A binder for this site had to cover exposed hydrophobic side chains while accommodating the charges around them, with acidic residues on one flank and an arginine-rich loop on the other. The target was an antitoxin Xre/MbcA/ParS-like toxin-binding domain-containing protein from Alcaligenaceae.

Target sequence: MNEQDRGKVLRGCLDKRMLATLGTAYPAQGRQYTHLTPRIVAALGEIQSLSQIELPLLPTEDLGTLDRTDVTALYRMLRTVYLAELVFGDACRARDWLCAPKRRLRGRVPLLIAGHLEHAHRLEHWLMEIDEGCRL

Starting binder: DFLASLRAEYEAVKAELERRGDERGLARLRRKYERIVELDRAQLEANARQKVPLSDSPGGGSFPIPPIIRFAIALFLLLFFPVS

Structure prediction before any mutation:
């Protein structure tokens, strides 16, 4: 399978998984978003439970205090986690990569920066490179 | 350059909140920004002090998350999910 076809398959799988979790596409700026908060938080909590990643401070009770910036950051974080799981094929390996400080990030941990737009894009590109390197 | 990108996002959201006159939103945004910057500095200092190995290669096997990284993750999540 060539790398362009693999990349399209991978993005298609990611989009499908995000849609399954959210029930809809993530809304554009200015559109209603608060109905997605419980679904995103639940999905992150499920990942924490299954992968033994310690996210001990995820809110379970006070979701109404999350503004759009918070929810968008959680969405980006979730998207990055799902992509890592697809690339590594293993939730534990994805967790290990996401939670380890990286030289390319000058000692920053991918999970901790995944909520910021530019860095989420950078991490997605990097995960695609890893996938390509594994096939080459 | 992480901080520069974070600053740019902060300034964009700040400008929108100023247009709306949302003083409470501005105060919340400032606290989030200041905490994220502080977490970034603390994370980098902690990793340097502990001499945490840096690797860009895909890892093999499952390893415990170092305590300092767990602390940084907890602070980051607390910033987004304040008590009350």
């Amino acid at each position: 399978m060539n790398e362009q076809d693999r990349g399209k398959v991978l993005r298609g799988c990611l989009d499908k998984r995000m849609l399954a979790t959210l029930g809809t596409a993530y809304p554009a700026q200015g559109r209603q978003y608060t109905h997605l908060t419980p679904r995103i938080v639940a999905a992150l909590g499920e990942i924490q439970s299954l992968s033994q990643i310690e996210l001990p401070l995820l809110p379970t009770e006070d979701l109404g205090t999350l503004d759009r910036t918070d929810v968008t950051a959680l969405y980006r974080m979730l998207r990055t986690v799902y992509l890592a799981e697809l690339v590594f094929g293993d939730a534990c390996r994805a967790r290990d990569w996401l939670c380890a400080p990286k030289r390319r990030l000058r000692g920053r941990v991918p999970l901790l920066i995944a909520g910021h737009l530019e860095h989420a894009h950078r991490l997605e590109h990097w995960l695609m490179e890893i996938d390509e390197g594994c096939r080459l | 350059d992480f901080l520069a990108s974070l600053r740019a996002e902060y300034e964009a959201v700040k400008a929108e909140l100023e247009r709306r006159g949302d003083e409470r939103g501005l105060a919340r945004l400032r606290r989030k920004y200041e905490r994220i910057v502080e977490l970034d500095r603390a994370q980098l200092e902690a990793n340097a002090r502990q001499k945490v190995p840096l690797s860009d290669s895909p890892g093999g096997g499952s390893f415990p998350i170092p305590p300092i990284i767990r602390f940084a993750i907890a602070l980051f999540l607390l910033l987004f999910f304040p008590v009350s």

The 84-residue minibinder had three helices, with a long loop between the second and third. All structures and binding effects here were computed, and experiments would be needed to confirm them. Residues belong to the binder unless marked as the target's.

## Mutant 1: F63R, L78F

With F63R and L78F, predicted binding was essentially untouched, so the starting design remained the current lead. In the long loop, phenylalanine and arginine alike only grazed target D96. Position 78 in helix 3 made no lasting contact either way, which probably explained the indifference.

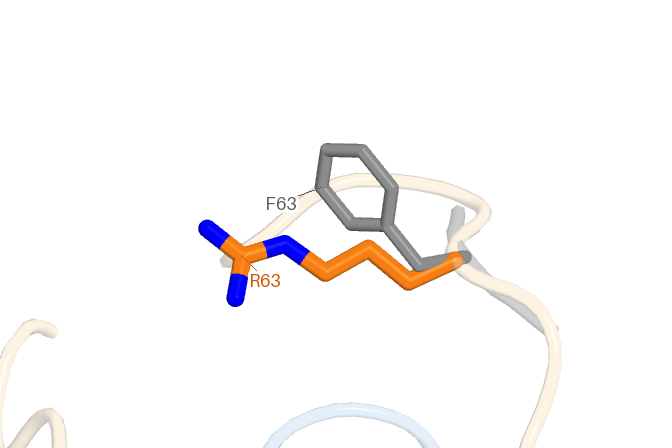
F63R, with the old side chain gray and the new one orange; target residues, blue in other close-ups, are too distant to appear. In every panel, a dashed line is a polar contact in that particular model; some don't hold up in repeat predictions, and the text doesn't count them.

## Mutant 2: F2M, Q43N

Modelled recognition deteriorated with F2M and Q43N. F2 in helix 1 had rested against target R108, I113 and H119, while Q43 in helix 2 hydrogen-bonded to the backbone of target V109. The mutant could not be placed reliably, so the lost ring and the shortened amide both remained suspects.

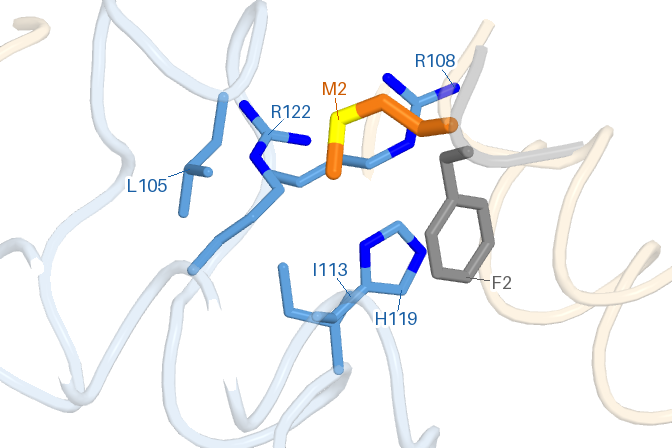
F2M beside target R108, I113 and H119.

## Mutant 3: E9L, L77K

E9L with L77K gave what was predicted to be a worse binder, with no dependable pose. E9 in helix 1 had formed a salt bridge with target R76 and a hydrogen bond to target H116, neither possible for a leucine side chain. L77 in helix 3 had lain against target L55, where lysine's charge was probably unwelcome.

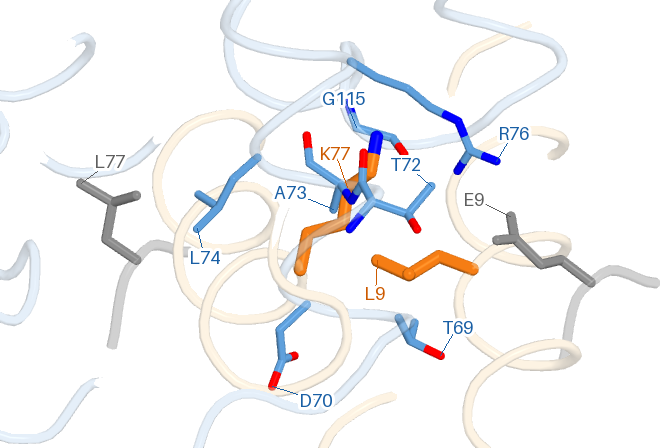
E9L and L77K laid onto the earlier pose, near target D70, A73, L74 and R76.

## Mutant 4: A46L, N47L

The computed affinity of the A46L, N47L mutant came out ahead, and it became the current lead. In helix 2, N47 had hydrogen-bonded to the backbone of target G107; L47 merely brushed target P101 and G107, and position 46 stayed out of steady contact. Elsewhere, I73 met target L55 and the F2 backbone bonded to target H119, while Q43 lost its hydrogen bond. Leucine may have suited the nonpolar proline ring, but such light contacts hardly explained the gain, and neither substitution was tested alone.

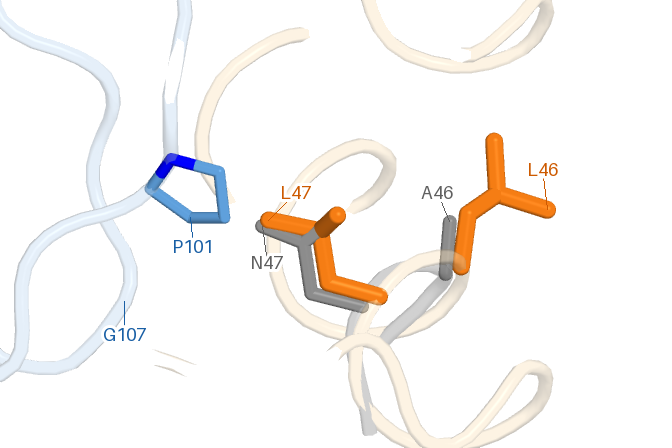
N47L and A46L, with target P101 and G107.

## Mutant 5: E9Y, L54Y

The predicted outcome for E9Y with L54Y was a loss, and the binding geometry became uncertain. Tyrosine could not replace the charge that E9 offered target R76. L54, in the long loop, had nestled against target P101, R103 and G107, where an aromatic ring may have fitted poorly.

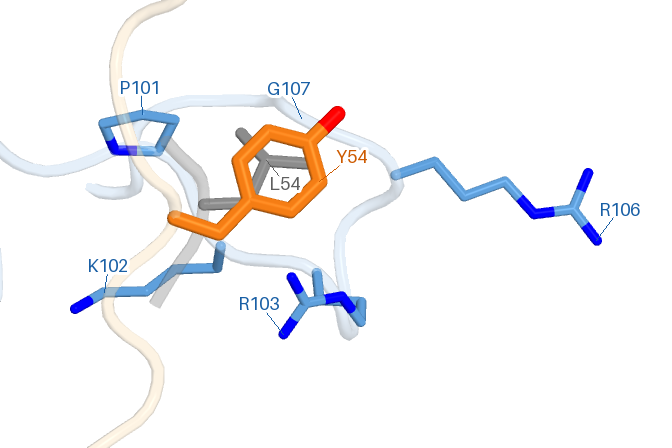
L54Y beside target P101, R103 and G107.

## Mutant 6: F63Y, A72D

With F63Y and A72D, predicted binding was severely compromised, and no trustworthy pose emerged. F63 had only skimmed target D96, and A72 in helix 3 had just reached target L112. Since position 63 had tolerated arginine, a carboxylate beside that leucine seemed the likelier problem.

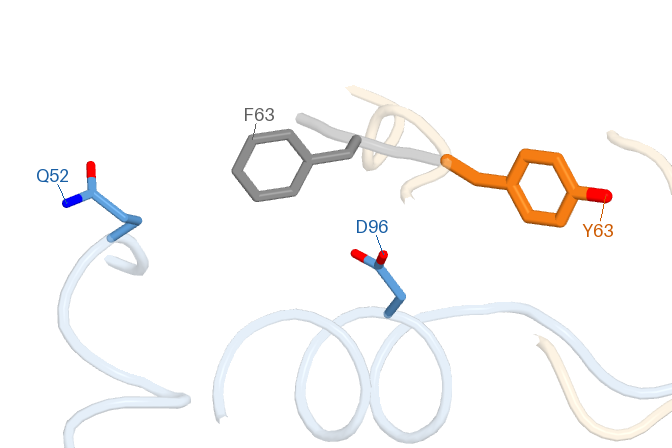
F63Y with target Q52 and D96.

## Mutant 7: A12V, A72P

Modelled recognition weakened with A12V and A72P. A12 in helix 1 had no persistent partner, and A72 only a marginal one in target L112, so lost contacts explained little. Proline may have distorted helix 3, although the complex was too uncertain to show it.

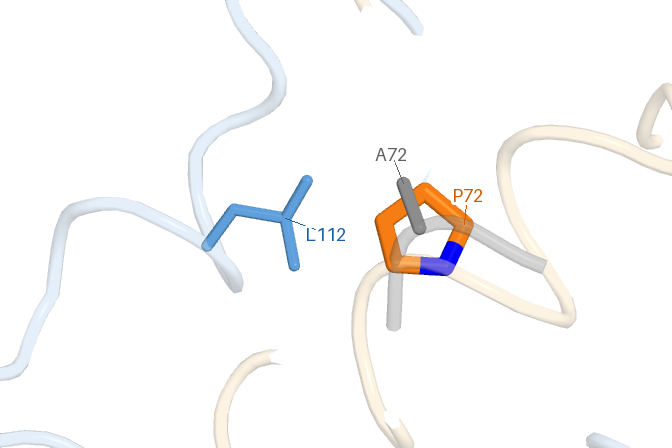
A72P beside target L112.

## Mutant 8: E9G, I69M

E9G with I69M was predicted to make a far worse binder, without a settled pose. Glycine removed the carboxylate facing target R76 and may also have loosened helix 1. In helix 3, I69 had fitted against target C99 and V109, a fit that flexible methionine might not have reproduced.

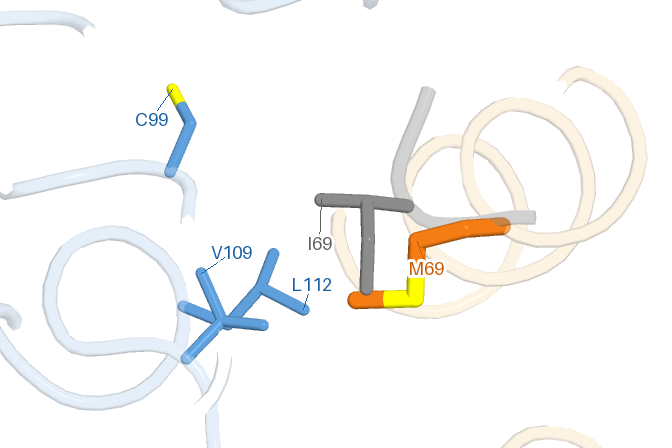
I69M with target C99, V109 and L112.

## Mutant 9: L47A, L54D

The expected affinity of the L47A, L54D mutant fell behind the current lead's. Both leucines had faced target P101 and G107, L54 more closely. The new arrangement was unclear, but stripping hydrophobic cover from this target loop was a plausible cost, evidently not repaid by an acid near target R103.

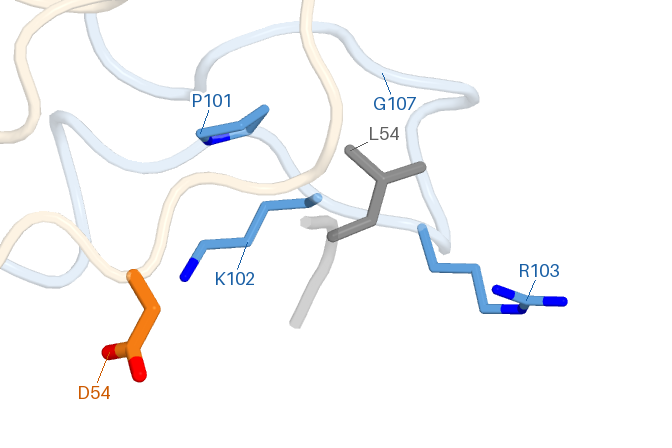
L54D laid onto the earlier pose, beside target P101, K102, R103 and G107.

## Mutant 10: E16D, I65R

E16D with I65R amounted to a loss in computed binding and left the pose in doubt. E16 in helix 1 had scarcely reached target R68, whereas I65 in the long loop had leaned on target C99. Putting a charge into that nonpolar contact was perhaps the larger disturbance.

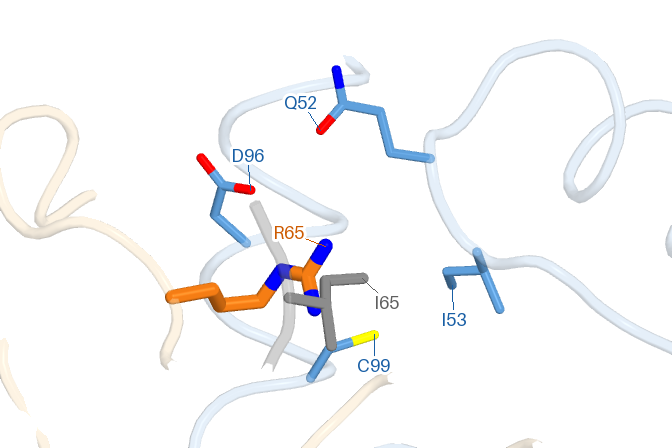
I65R laid onto the earlier pose, near target Q52, I53, D96 and C99.

## Mutant 11: F2L, Q43M

With F2L and Q43M, predicted binding was about unchanged, and neither substitution was kept. L2 retained target R108 and H119 and picked up target L105, though it gave up target I113 and H116. M43 settled against target L112, which Q43 had only brushed, and the S55 backbone gained hydrogen bonds to target P101 and K102. Gains and losses apparently balanced.

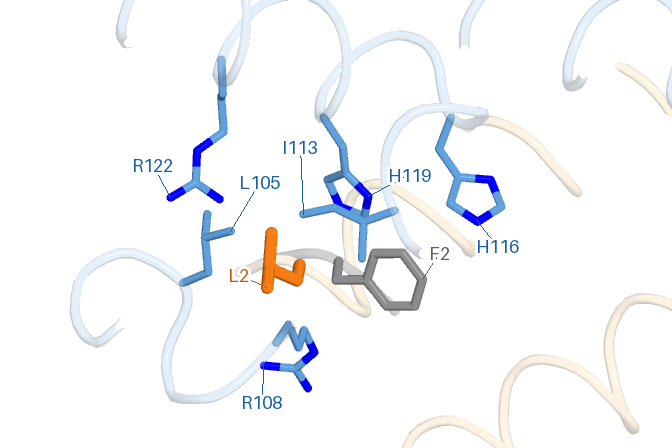
F2L among target L105, R108, I113, H116 and H119.

## Mutant 12: E9I, R70Q

Modelled recognition deteriorated sharply with E9I and R70Q. The pair removed the charges behind the salt bridges from E9 to target R76 and from R70, in helix 3, to target E54. Lost charge pairing was a reasonable explanation, though no reliable structure supported it.

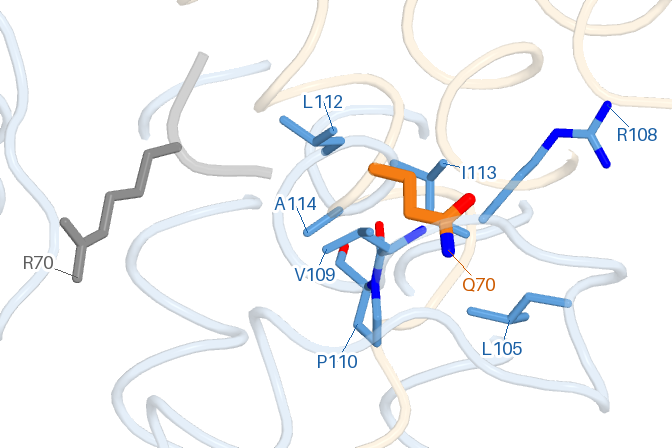
R70Q laid onto the earlier pose, with target R108, V109, L112 and I113.

## Mutant 13: L54A, D56E

L54A with D56E yielded a far worse predicted binder of uncertain placement. In the long loop, D56 had hydrogen-bonded to the backbone of target R103 and R104 and lain against target W126. Such bonds demand precise geometry, so glutamate may have been too long, while alanine offered target P101 less surface than leucine.

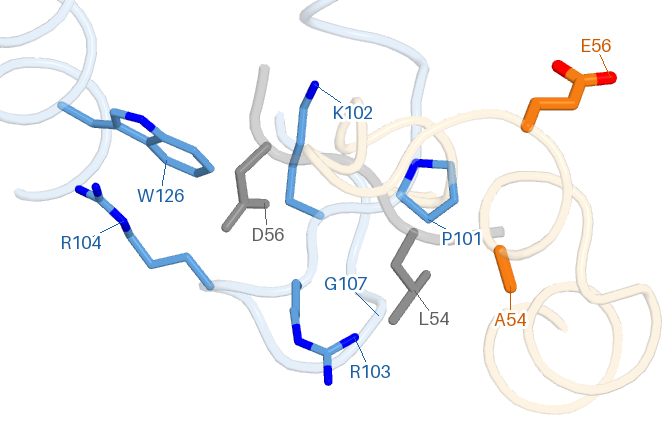
D56E and L54A laid onto the earlier pose, near target P101, R103, R104 and W126.

## Mutant 14: D56A, F63L

The computed affinity of the D56A, F63L mutant came out far behind, with no convincing pose. F63 had been peripheral, so suspicion fell mainly on alanine, whose side chain could not accept hydrogen bonds from the backbone of target R103 and R104.

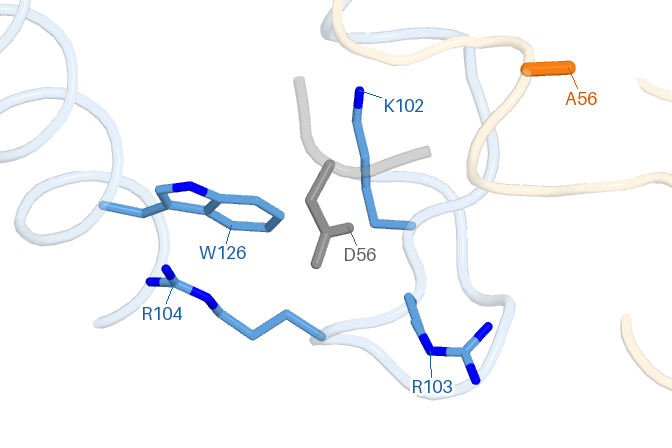
D56A laid onto the earlier pose, beside target R103, R104 and W126.

## Mutant 15: G59P, F80R

The predicted outcome for G59P with F80R was a large gain, and both entered the current lead. G59 had lacked a stable partner; P59 sat against target F88, R93 and W97, its backbone hydrogen-bonding to that arginine. Proline stacks well on aromatic rings and may also have stiffened the long loop.

In helix 3, F80 had covered target D70, A73 and L74, whereas R80 answered that aspartate with a salt bridge. Elsewhere, V13 and K32 reached target T69 and I36 met target H116, while F2, R28 and I69 each gave up an interaction. The credit could not be divided between the substitutions.

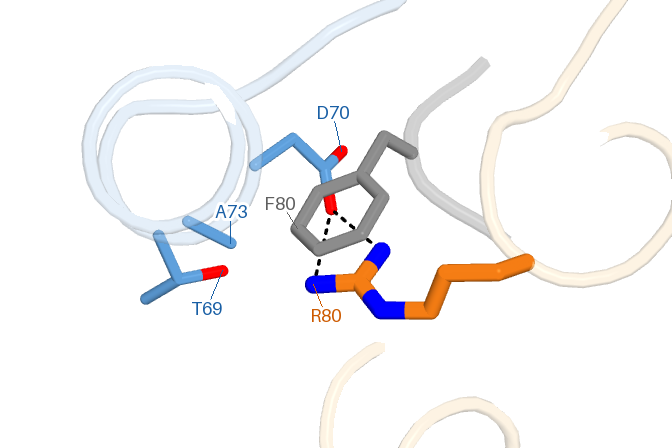
F80R with target T69, D70 and A73, the old binder laid onto the new pose.

## Mutant 16: D56M, F71A

With D56M and F71A, expected binding was badly compromised and the complex poorly defined. F71 in helix 3 had only grazed target I53. Methionine lacked the carboxylate that held the backbone of target R103 and R104, again suggesting a specific need for aspartate.

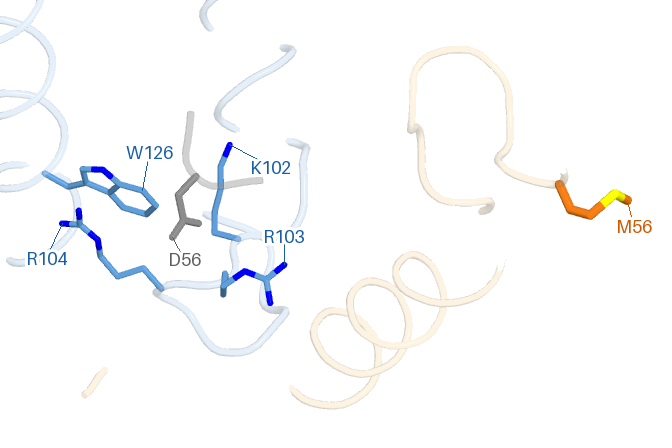
D56M laid onto the earlier pose, near target R103, R104 and W126.

## Mutant 17: L54Q, R70I

Modelled recognition fell steeply with L54Q and R70I, leaving no credible pose. Glutamine put a polar amide where leucine had covered target P101. R70 by then lay against target S51 without its earlier salt bridge, so isoleucine may simply have lacked the reach or polarity. Either change could have been responsible.

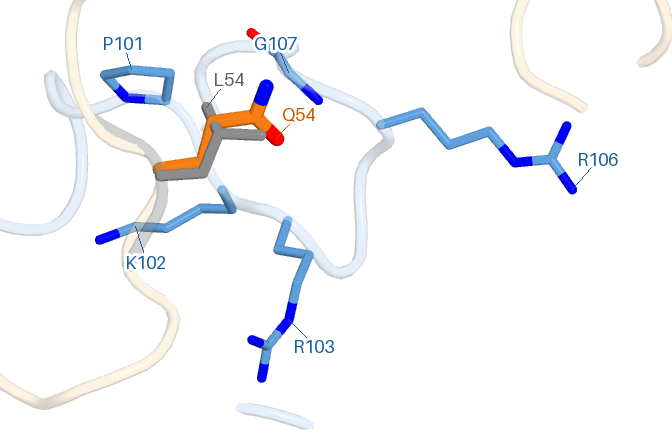
L54Q beside target P101, R103 and G107.

## Mutant 18: A8R, K14R

A8R with K14R gave a better predicted binder, and both were kept. Unlike alanine, R8 reached from helix 1 to form a salt bridge with target E118, despite the like charge of target R122 nearby. Position 14 had no steady contact before or after. S5 gained a hydrogen bond to target R122 as F2 lost contact with it, and the F63 backbone bonded to target D96. The salt bridge plausibly contributed, but was not tested separately.

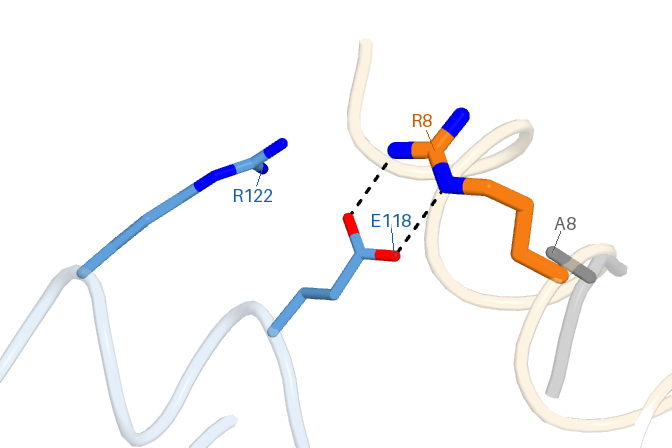
A8R with target E118 and R122.

## What the predictions favored

The best design carried A8R, K14R, A46L, N47L, G59P and F80R. It was predicted to bind far better than the start, with a confidently modelled interface.

Final binder: DFLASLRREYEAVRAELERRGDERGLARLRRKYERIVELDRAQLELLARQKVPLSDSPPGGSFPIPPIIRFAIALFLLLRFPVS

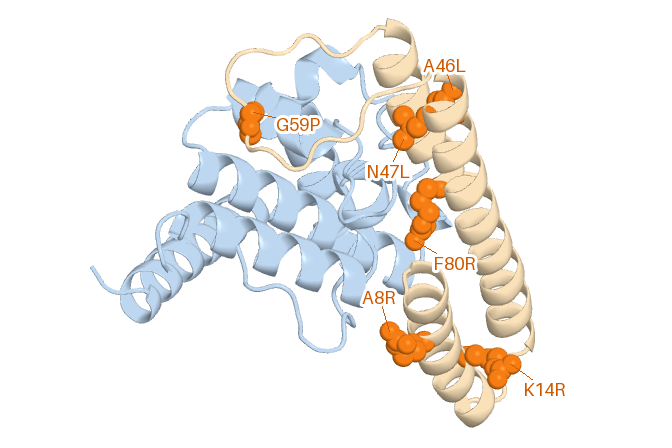
The final complex, target pale blue and binder pale orange, with side chains that differ from the start as orange spheres.

Because substitutions came in pairs, preferences at single positions remained inferences. The predictions most consistently favored aspartate at 56 for the backbone of target R103 and R104, leucine at 54 against target P101, and glutamate at 9 opposite target R76; every mutant altering one of these fared worse. Gains accompanied leucine at 47 near target P101, proline at 59 against target F88 and W97, and arginines at 80 and 8 facing target D70 and E118. Hydrophobic I73, F76 and L77 covered the patch around target L112, while K32 and D40 paired with opposite charges.

Positions 63 and 78 tolerated some change, as did 2 and 43, depending on the replacements. The predictions argued against charges at the nonpolar positions 65, 72 and 77, and against proline at 72 within helix 3. Overall, they favored nonpolar cover for the target's hydrophobic patches, a short carboxylate for its loop backbone, and complementary charges around the edges.